# Fitting a helical minibinder to a DNA repair methyltransferase

How does a small protein grip a surface that is partly greasy and partly charged? Our target, the methylated-DNA--[protein]-cysteine S-methyltransferase from Bacillota, offers a loop bearing isoleucine and proline beside a helix lined with aspartates and glutamines. A binder has to cover the nonpolar atoms while compensating any polar groups it takes away from water.

Target sequence: MTKRLSFIKIPRGTLAAVWSGQGLYELTFPYGSLEEARTRLTTVGLMGADLNEQQQEWQQQLLDQLDAYFAGIPTAFAVPVDWSGYTDFRRQALEFTASIPYGQVATYGGIAAAIGHPGAARAIGGAMHANRTPIVVPCHRVVGSDGSLTGFGGGLILKQELLAIEKK

Starting minibinder, 75 residues in three helices: SVEEMEEELRRLAREAETPEETALLAEYVDKWLKLKRSPLSEEEKEREFQRLVREYRRELRRVRRRRRRRRRRRR

Predicted structure:
């Protein structure tokens, strides 16, 4: 199915979003420009925004929620996520990650055990790095058992920023 | 104004004691985001926002009451 590109401009920056018929396929972190956000996408061959009515509603909902989130307001992201293309293991890990409440964290080992693969903490780290839809699927809430901030695809500084937003 | 209503939501977030309470607040944040987008006047939005806050606080008291009952039953 053809994927559609859109941009979300909030005070914190510009995010690029990729939509499918199933929901949000990819989301970047916020960057200083539309061009910078576009270059961070892994999806190729995208056409400009030609969103259908449902995707326009998802886009507006996501924009409102991202704006509130970065303003420090507790937000439960509600747009559907397109899980296609993940392995079964990675999908299970990311779906569990999607359930971690705002302001809480889970460990790599804890997730591995919870999805029936105790001892697979390193593989959970790979799943977090492969997350196409960060923030909405909150891989920043997954930390090492010692509190270390590894396995996050957006870099340590951004992970610290996201966790600080959620801290009371 | 919208800024004032958002500041109130941040205050409510600081008052939340558990993840359950934060999740409840997030449900009301979603309702407020829909209100924010509506064509209502700023005065009407403020009235409806205060209604949402009152409803949230009522539900928060119910959540806290249930938590206290669960603690007593575990003894």

Every verdict on binding here comes from a prediction, and the structures too are computed rather than measured. Each candidate is compared with its parent, the best design so far.

## Helix 3 and the loop after helix 1

Binder Arg67 sits in helix 3 and has no lasting contact with the target. If we make R67V, do we lose affinity?

Result: No, predicted affinity is kept. Valine makes no steady contact either, which probably explains the indifference. The parent stays.

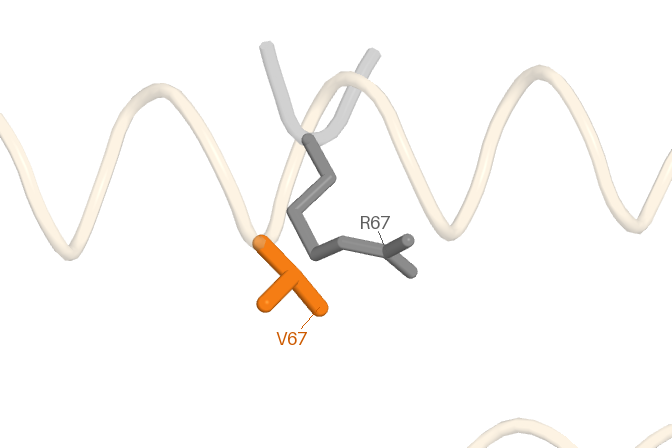
R67V, with the old side chain in gray and the new in orange; target residues, blue in these close-ups, are too distant to be drawn here. In every panel, a dashed line is a polar contact in that particular model; the text follows the consensus of the predictions, so the two can differ.

Binder Ala16, in the loop after helix 1, hydrogen-bonds through its backbone to target Lys168. Does A16L undermine what the parent already does well?

Result: Yes, predicted binding weakens, and we keep alanine. Leucine only grazes target Pro74 and Lys168, the hydrogen bond is gone, and binder Ala26 loses touch with target Thr75. The larger side chain may shift how this end of the binder sits.

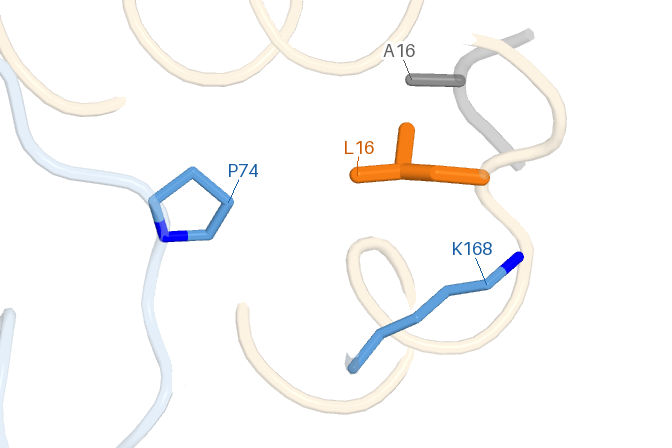
A16L beside target Pro74 and Lys168.

Binder Glu46, in helix 3, has no steady partner on the target. If E46D goes in, is the complex more or less stable?

Result: More stable, by prediction, so E46D is carried forward. Aspartate keeps the charge on a shorter side chain and also has no steady partner, while binder Leu33 loses its contact with target Ala68. These contacts do not explain the gain.

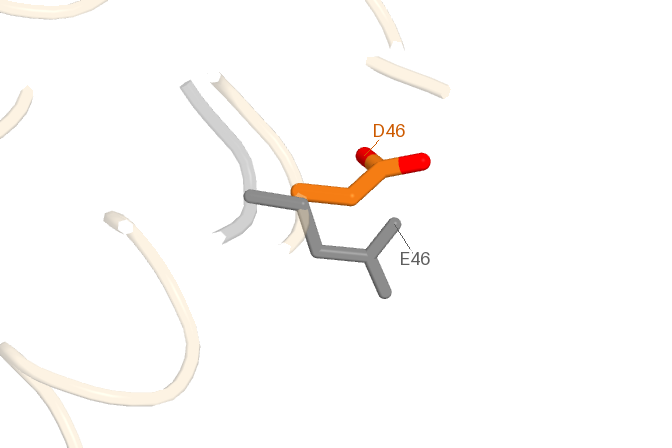
E46D, with no target residue near enough to draw.

## Facing the target's acidic helix and the loop beyond

Binder Glu6, in helix 1, rests against target Ile73, with its negative charge near that of target Asp67. Can you tell whether E6Q improves or worsens binding?

Result: Neither; it looks neutral in the prediction, and the parent stays. Glutamine keeps the Ile73 contact and removes the like charge, so that repulsion seems to cost little.

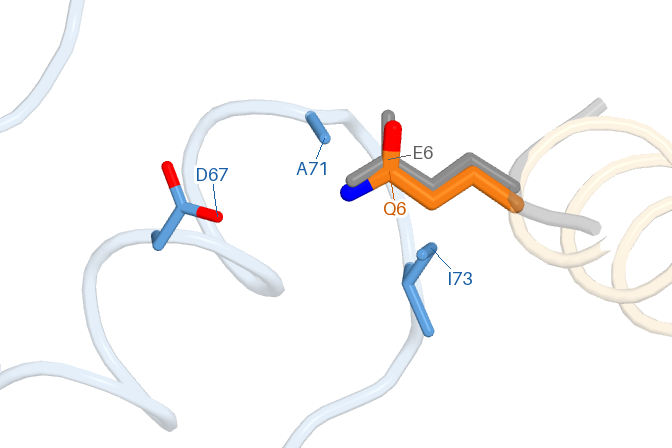
E6Q with target Asp67, Ala71 and Ile73.

Binder Arg37, in helix 2, lies against target Gln60 and forms a salt bridge with target Asp64. A basic question: what does R37S do to affinity?

Result: It reduces predicted affinity, so arginine stays. Serine holds neither contact, presumably because it is too short to reach and has no charge to offer the aspartate.

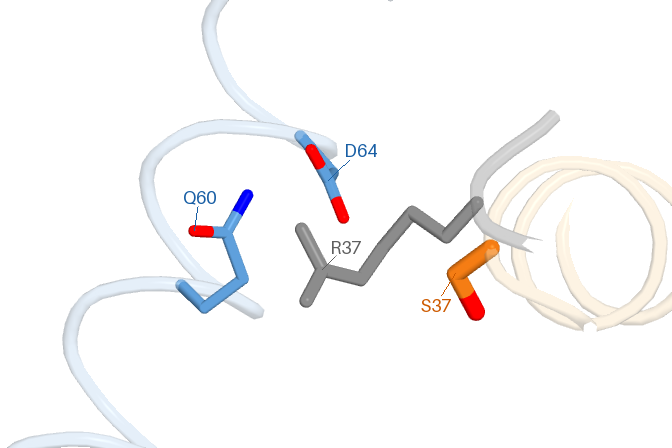
R37S opposite target Gln60 and Asp64.

Binder Leu25, in helix 2, presses against target Pro74. Does the L25I candidate retain, exceed or fall short of the parent's binding?

Result: It falls far short in the prediction and is dropped. Isoleucine still meets Pro74, but binder Leu9 loses target Ile73 and binder Thr22 loses Pro74. Isoleucine branches closer to the backbone than leucine, and that change of shape may disturb the packing of its neighbours.

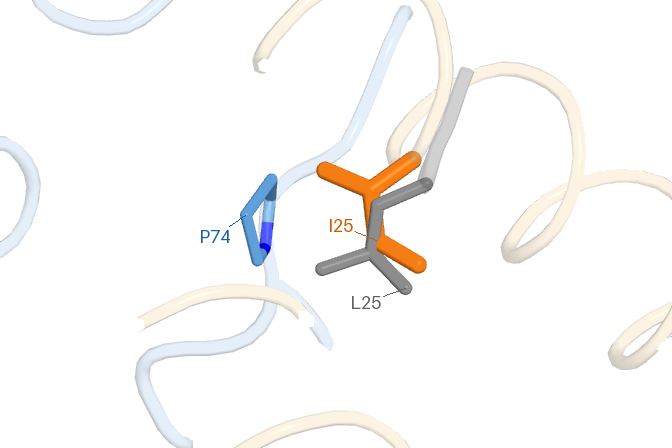
L25I against target Pro74.

Return to binder Glu6, touching target Ile73 and close to target Asp67. If we make E6A, do we lose affinity?

Result: No, computed affinity holds, and the parent is unchanged. Alanine only brushes Ile73. Taken with the glutamine candidate, this suggests that neither glutamate's packing nor its repulsion weighs heavily.

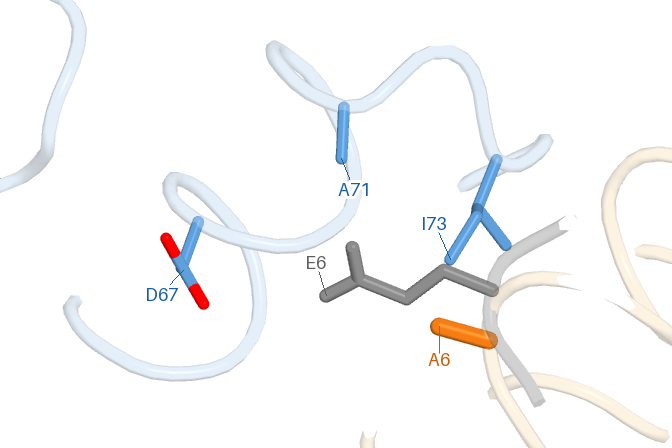
E6A near target Asp67, Ala71 and Ile73.

Binder Leu33, in helix 2, lies across target Asp64 and Gln65. Does L33H undermine the parent's hold on the target?

Result: Yes, predicted binding suffers badly, so leucine stays. The candidate cannot be placed reliably on the target, leaving its contacts unknown. Even polar residues have carbon atoms to pack against, and a flat, polar histidine ring may fit them less well than leucine does.

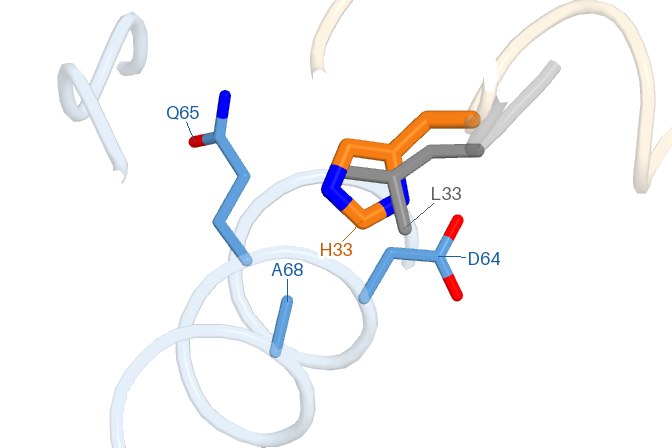
L33H with target Asp64, Gln65 and Ala68.

Binder Arg10, in helix 1, hydrogen-bonds to the backbone of target Ala71 and leans on target Gly72. With R10E, would the complex be more or less stable?

Result: Much less stable, by prediction, and we keep arginine. No trustworthy arrangement of the complex emerges. Ala71 ends a target helix, where exposed carbonyl oxygens welcome a positive hydrogen-bond donor, so a negative glutamate that cannot donate is probably a poor match.

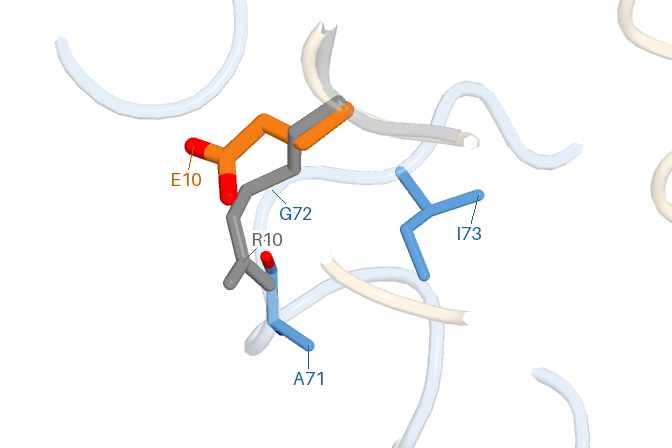
R10E, overlaid on the parent's pose, with target Ala71, Gly72 and Ile73.

## Around the rim of the interface

Back in the binder's loop, Ala16 has its backbone hydrogen bond to target Lys168. Would you say A16F improves or worsens binding?

Result: It greatly worsens predicted binding, and alanine stays. The binder's placement is too uncertain to read contacts from. Since leucine hurts and phenylalanine hurts more, this position appears to tolerate bulky nonpolar groups poorly.

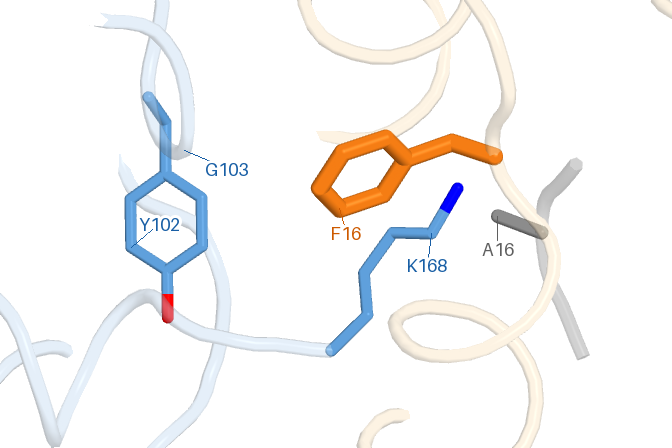
A16F with target Tyr102, Gly103 and Lys168.

Binder Arg37 touches target Gln60 and pairs with target Asp64. What, simply put, does R37K do to affinity?

Result: It lowers modelled affinity, so the parent stands. Lysine lies against Asp64 and keeps the salt bridge, but lacks the Gln60 contact. With serine also worse, the likely lesson is that arginine's reach and broad guanidinium group supply something beyond charge.

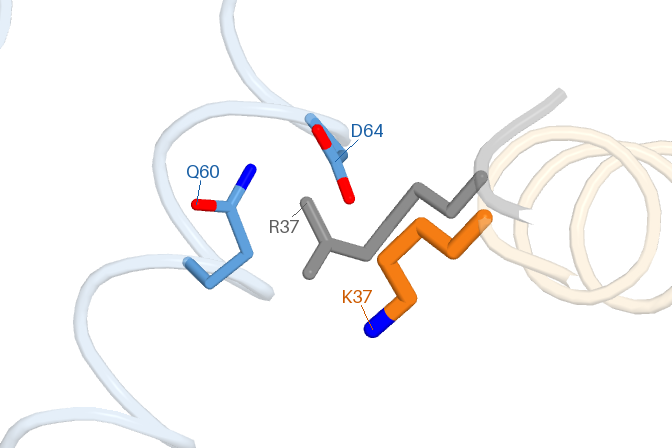
R37K facing target Gln60 and Asp64.

The parent still has Glu6 against target Ile73 and near target Asp67. Does E6K retain, exceed or fall short of its binding?

Result: It exceeds it in the prediction, and E6K joins E46D in the parent. Lysine keeps the Ile73 contact and forms a salt bridge with Asp67, while binder Lys36 gains one with target Asp64. Glutamine and alanine remove the negative charge to no effect, so the benefit probably comes from adding attraction.

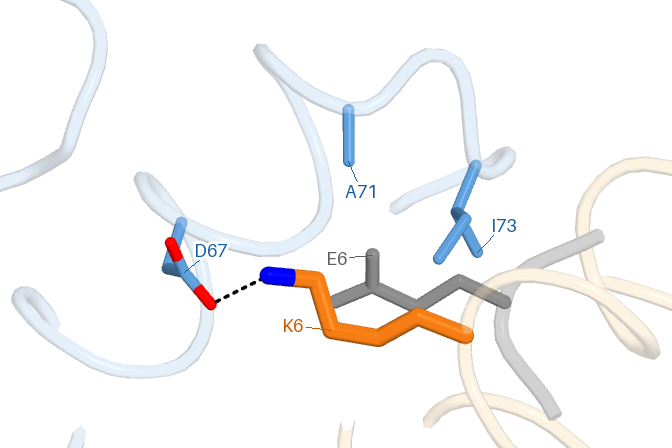
E6K alongside target Asp67, Ala71 and Ile73.

## Along binder helices 1 and 2

Binder Leu9, in helix 1, nestles against target Ile73. If we make L9A, do we lose affinity?

Result: Yes, predicted affinity falls sharply, and leucine stays. Alanine still contacts Ile73, and binder Arg37 even adds packing against target Asp64, so the contacts alone do not account for the drop. Perhaps leucine's volume buries Ile73 more fully or braces the binder's helices.

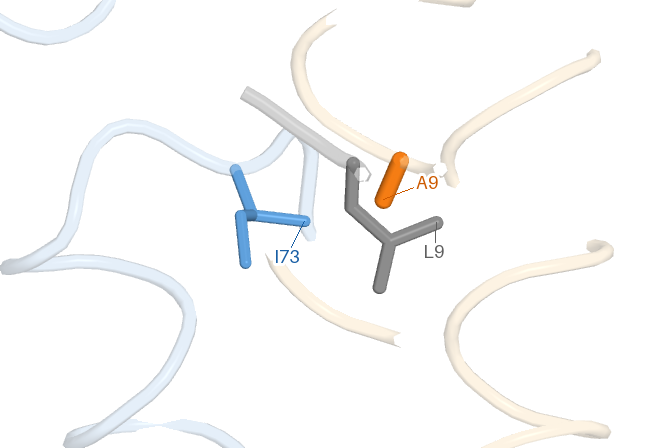
L9A next to target Ile73.

Binder Trp32, in helix 2, only skims target Ala68. Does W32F undermine what the parent does well?

Result: Yes, computed binding weakens, and we keep tryptophan. Phenylalanine has no lasting target contact. The larger ring may matter through that light touch, or by supporting the binder's own fold.

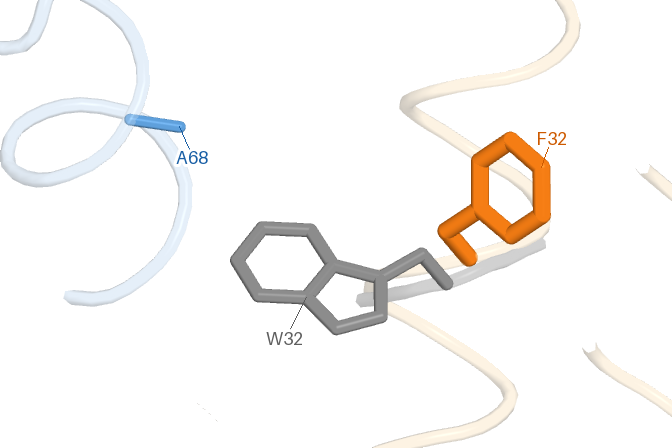
W32F near target Ala68.

Binder Ala26, in helix 2, sits against target Pro74. If A26G goes in, is the complex more or less stable?

Result: About equally stable, by prediction, so the mutation is not adopted. Glycine scarcely reaches Pro74, and binder Leu33 loses its contact with target Gln65. Alanine's methyl group apparently contributes little.

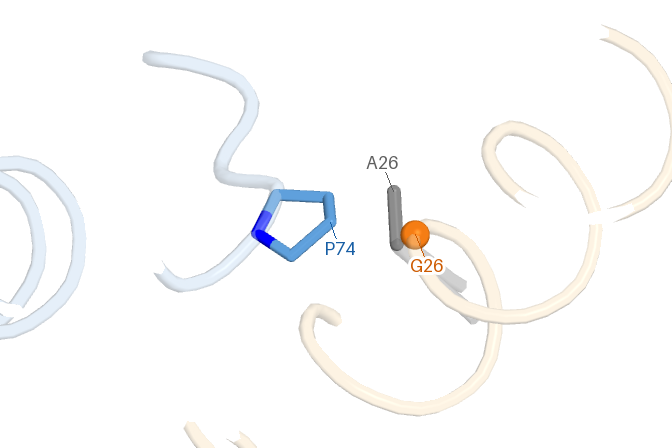
A26G beside target Pro74.

Binder Arg14, in helix 1, makes only glancing contact with target Lys168. Can you tell whether R14D improves or worsens binding?

Result: Neither; predicted binding is about the same, and the parent stays. Aspartate's contact with Lys168 is just as marginal. Opposite charges probably earn little unless they are held close together.

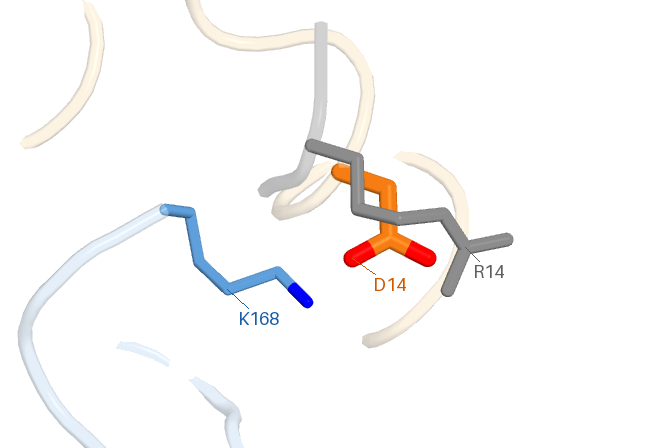
R14D with target Lys168.

Consider binder Ala26 again, resting on target Pro74. One more basic question: what does A26V do to affinity?

Result: It raises predicted affinity, and A26V is carried forward. Valine keeps Pro74 and also reaches target Ala76. Glycine and alanine perform alike, perhaps because both leave open a nonpolar space that valine is large enough to fill.

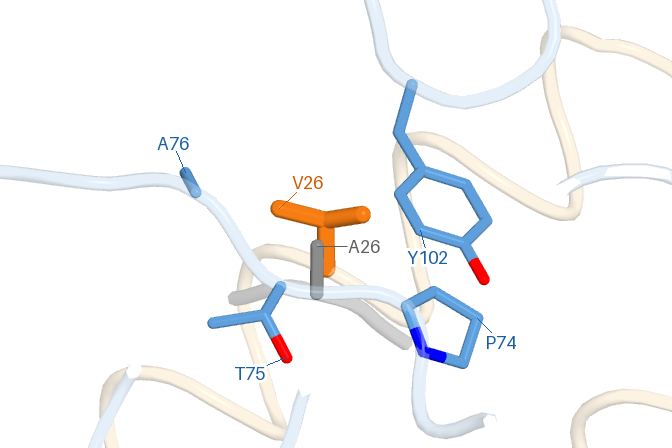
A26V among target Pro74, Thr75, Ala76 and Tyr102.

## The interface as a whole

The best design overall combines E6K, A26V and E46D. Its predicted binding is far better than that of the starting design, and its interface is modelled with confidence.

Final sequence: SVEEMKEELRRLAREAETPEETALLVEYVDKWLKLKRSPLSEEEKDREFQRLVREYRRELRRVRRRRRRRRRRRR

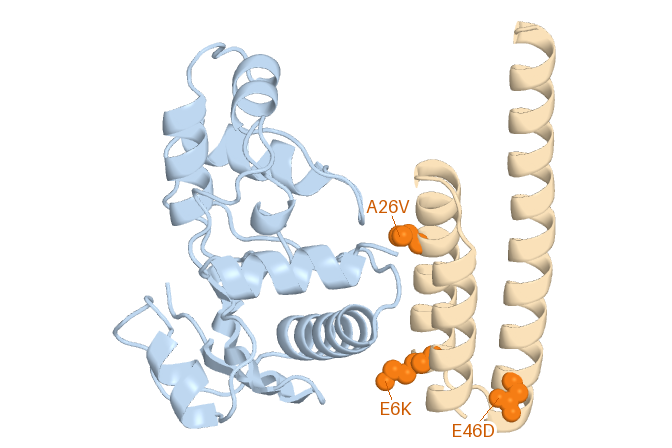
The final complex, with the target in pale blue, the binder in pale orange and the side chains changed by E6K, A26V and E46D as orange spheres.

So what does this target want? The predictions favor close nonpolar cover over target Ile73 and Pro74, supplied by binder Leu9, Ala13, Leu25, Val26 and Val29. Size and shape both count: leucine is preferred to alanine at position 9 and to isoleucine at 25, while valine at 26 extends the cover to target Ala76. Alongside, binder Thr22 meets target Pro74 and Tyr102, and binder Pro19 meets target Gln104. Binder positions 13, 19, 22 and 29 remain untested.

Around that patch, the predictions favor positive side chains with definite partners: binder Lys6 with target Asp67, binder Lys36 and Arg37 with target Asp64, and binder Arg10 with the backbone of target Ala71. They also favor binder Leu33 across the target's helix, tryptophan at 32 and, for reasons the contacts leave open, aspartate at 46.

On the same computed evidence, a binder should avoid bulky nonpolar residues at loop position 16, glutamate at 10, histidine at 33, and serine or lysine in place of Arg37. Even conservative mutations call for care, since L25I, W32F and R37K all preserve the class of side chain and all weaken predicted binding.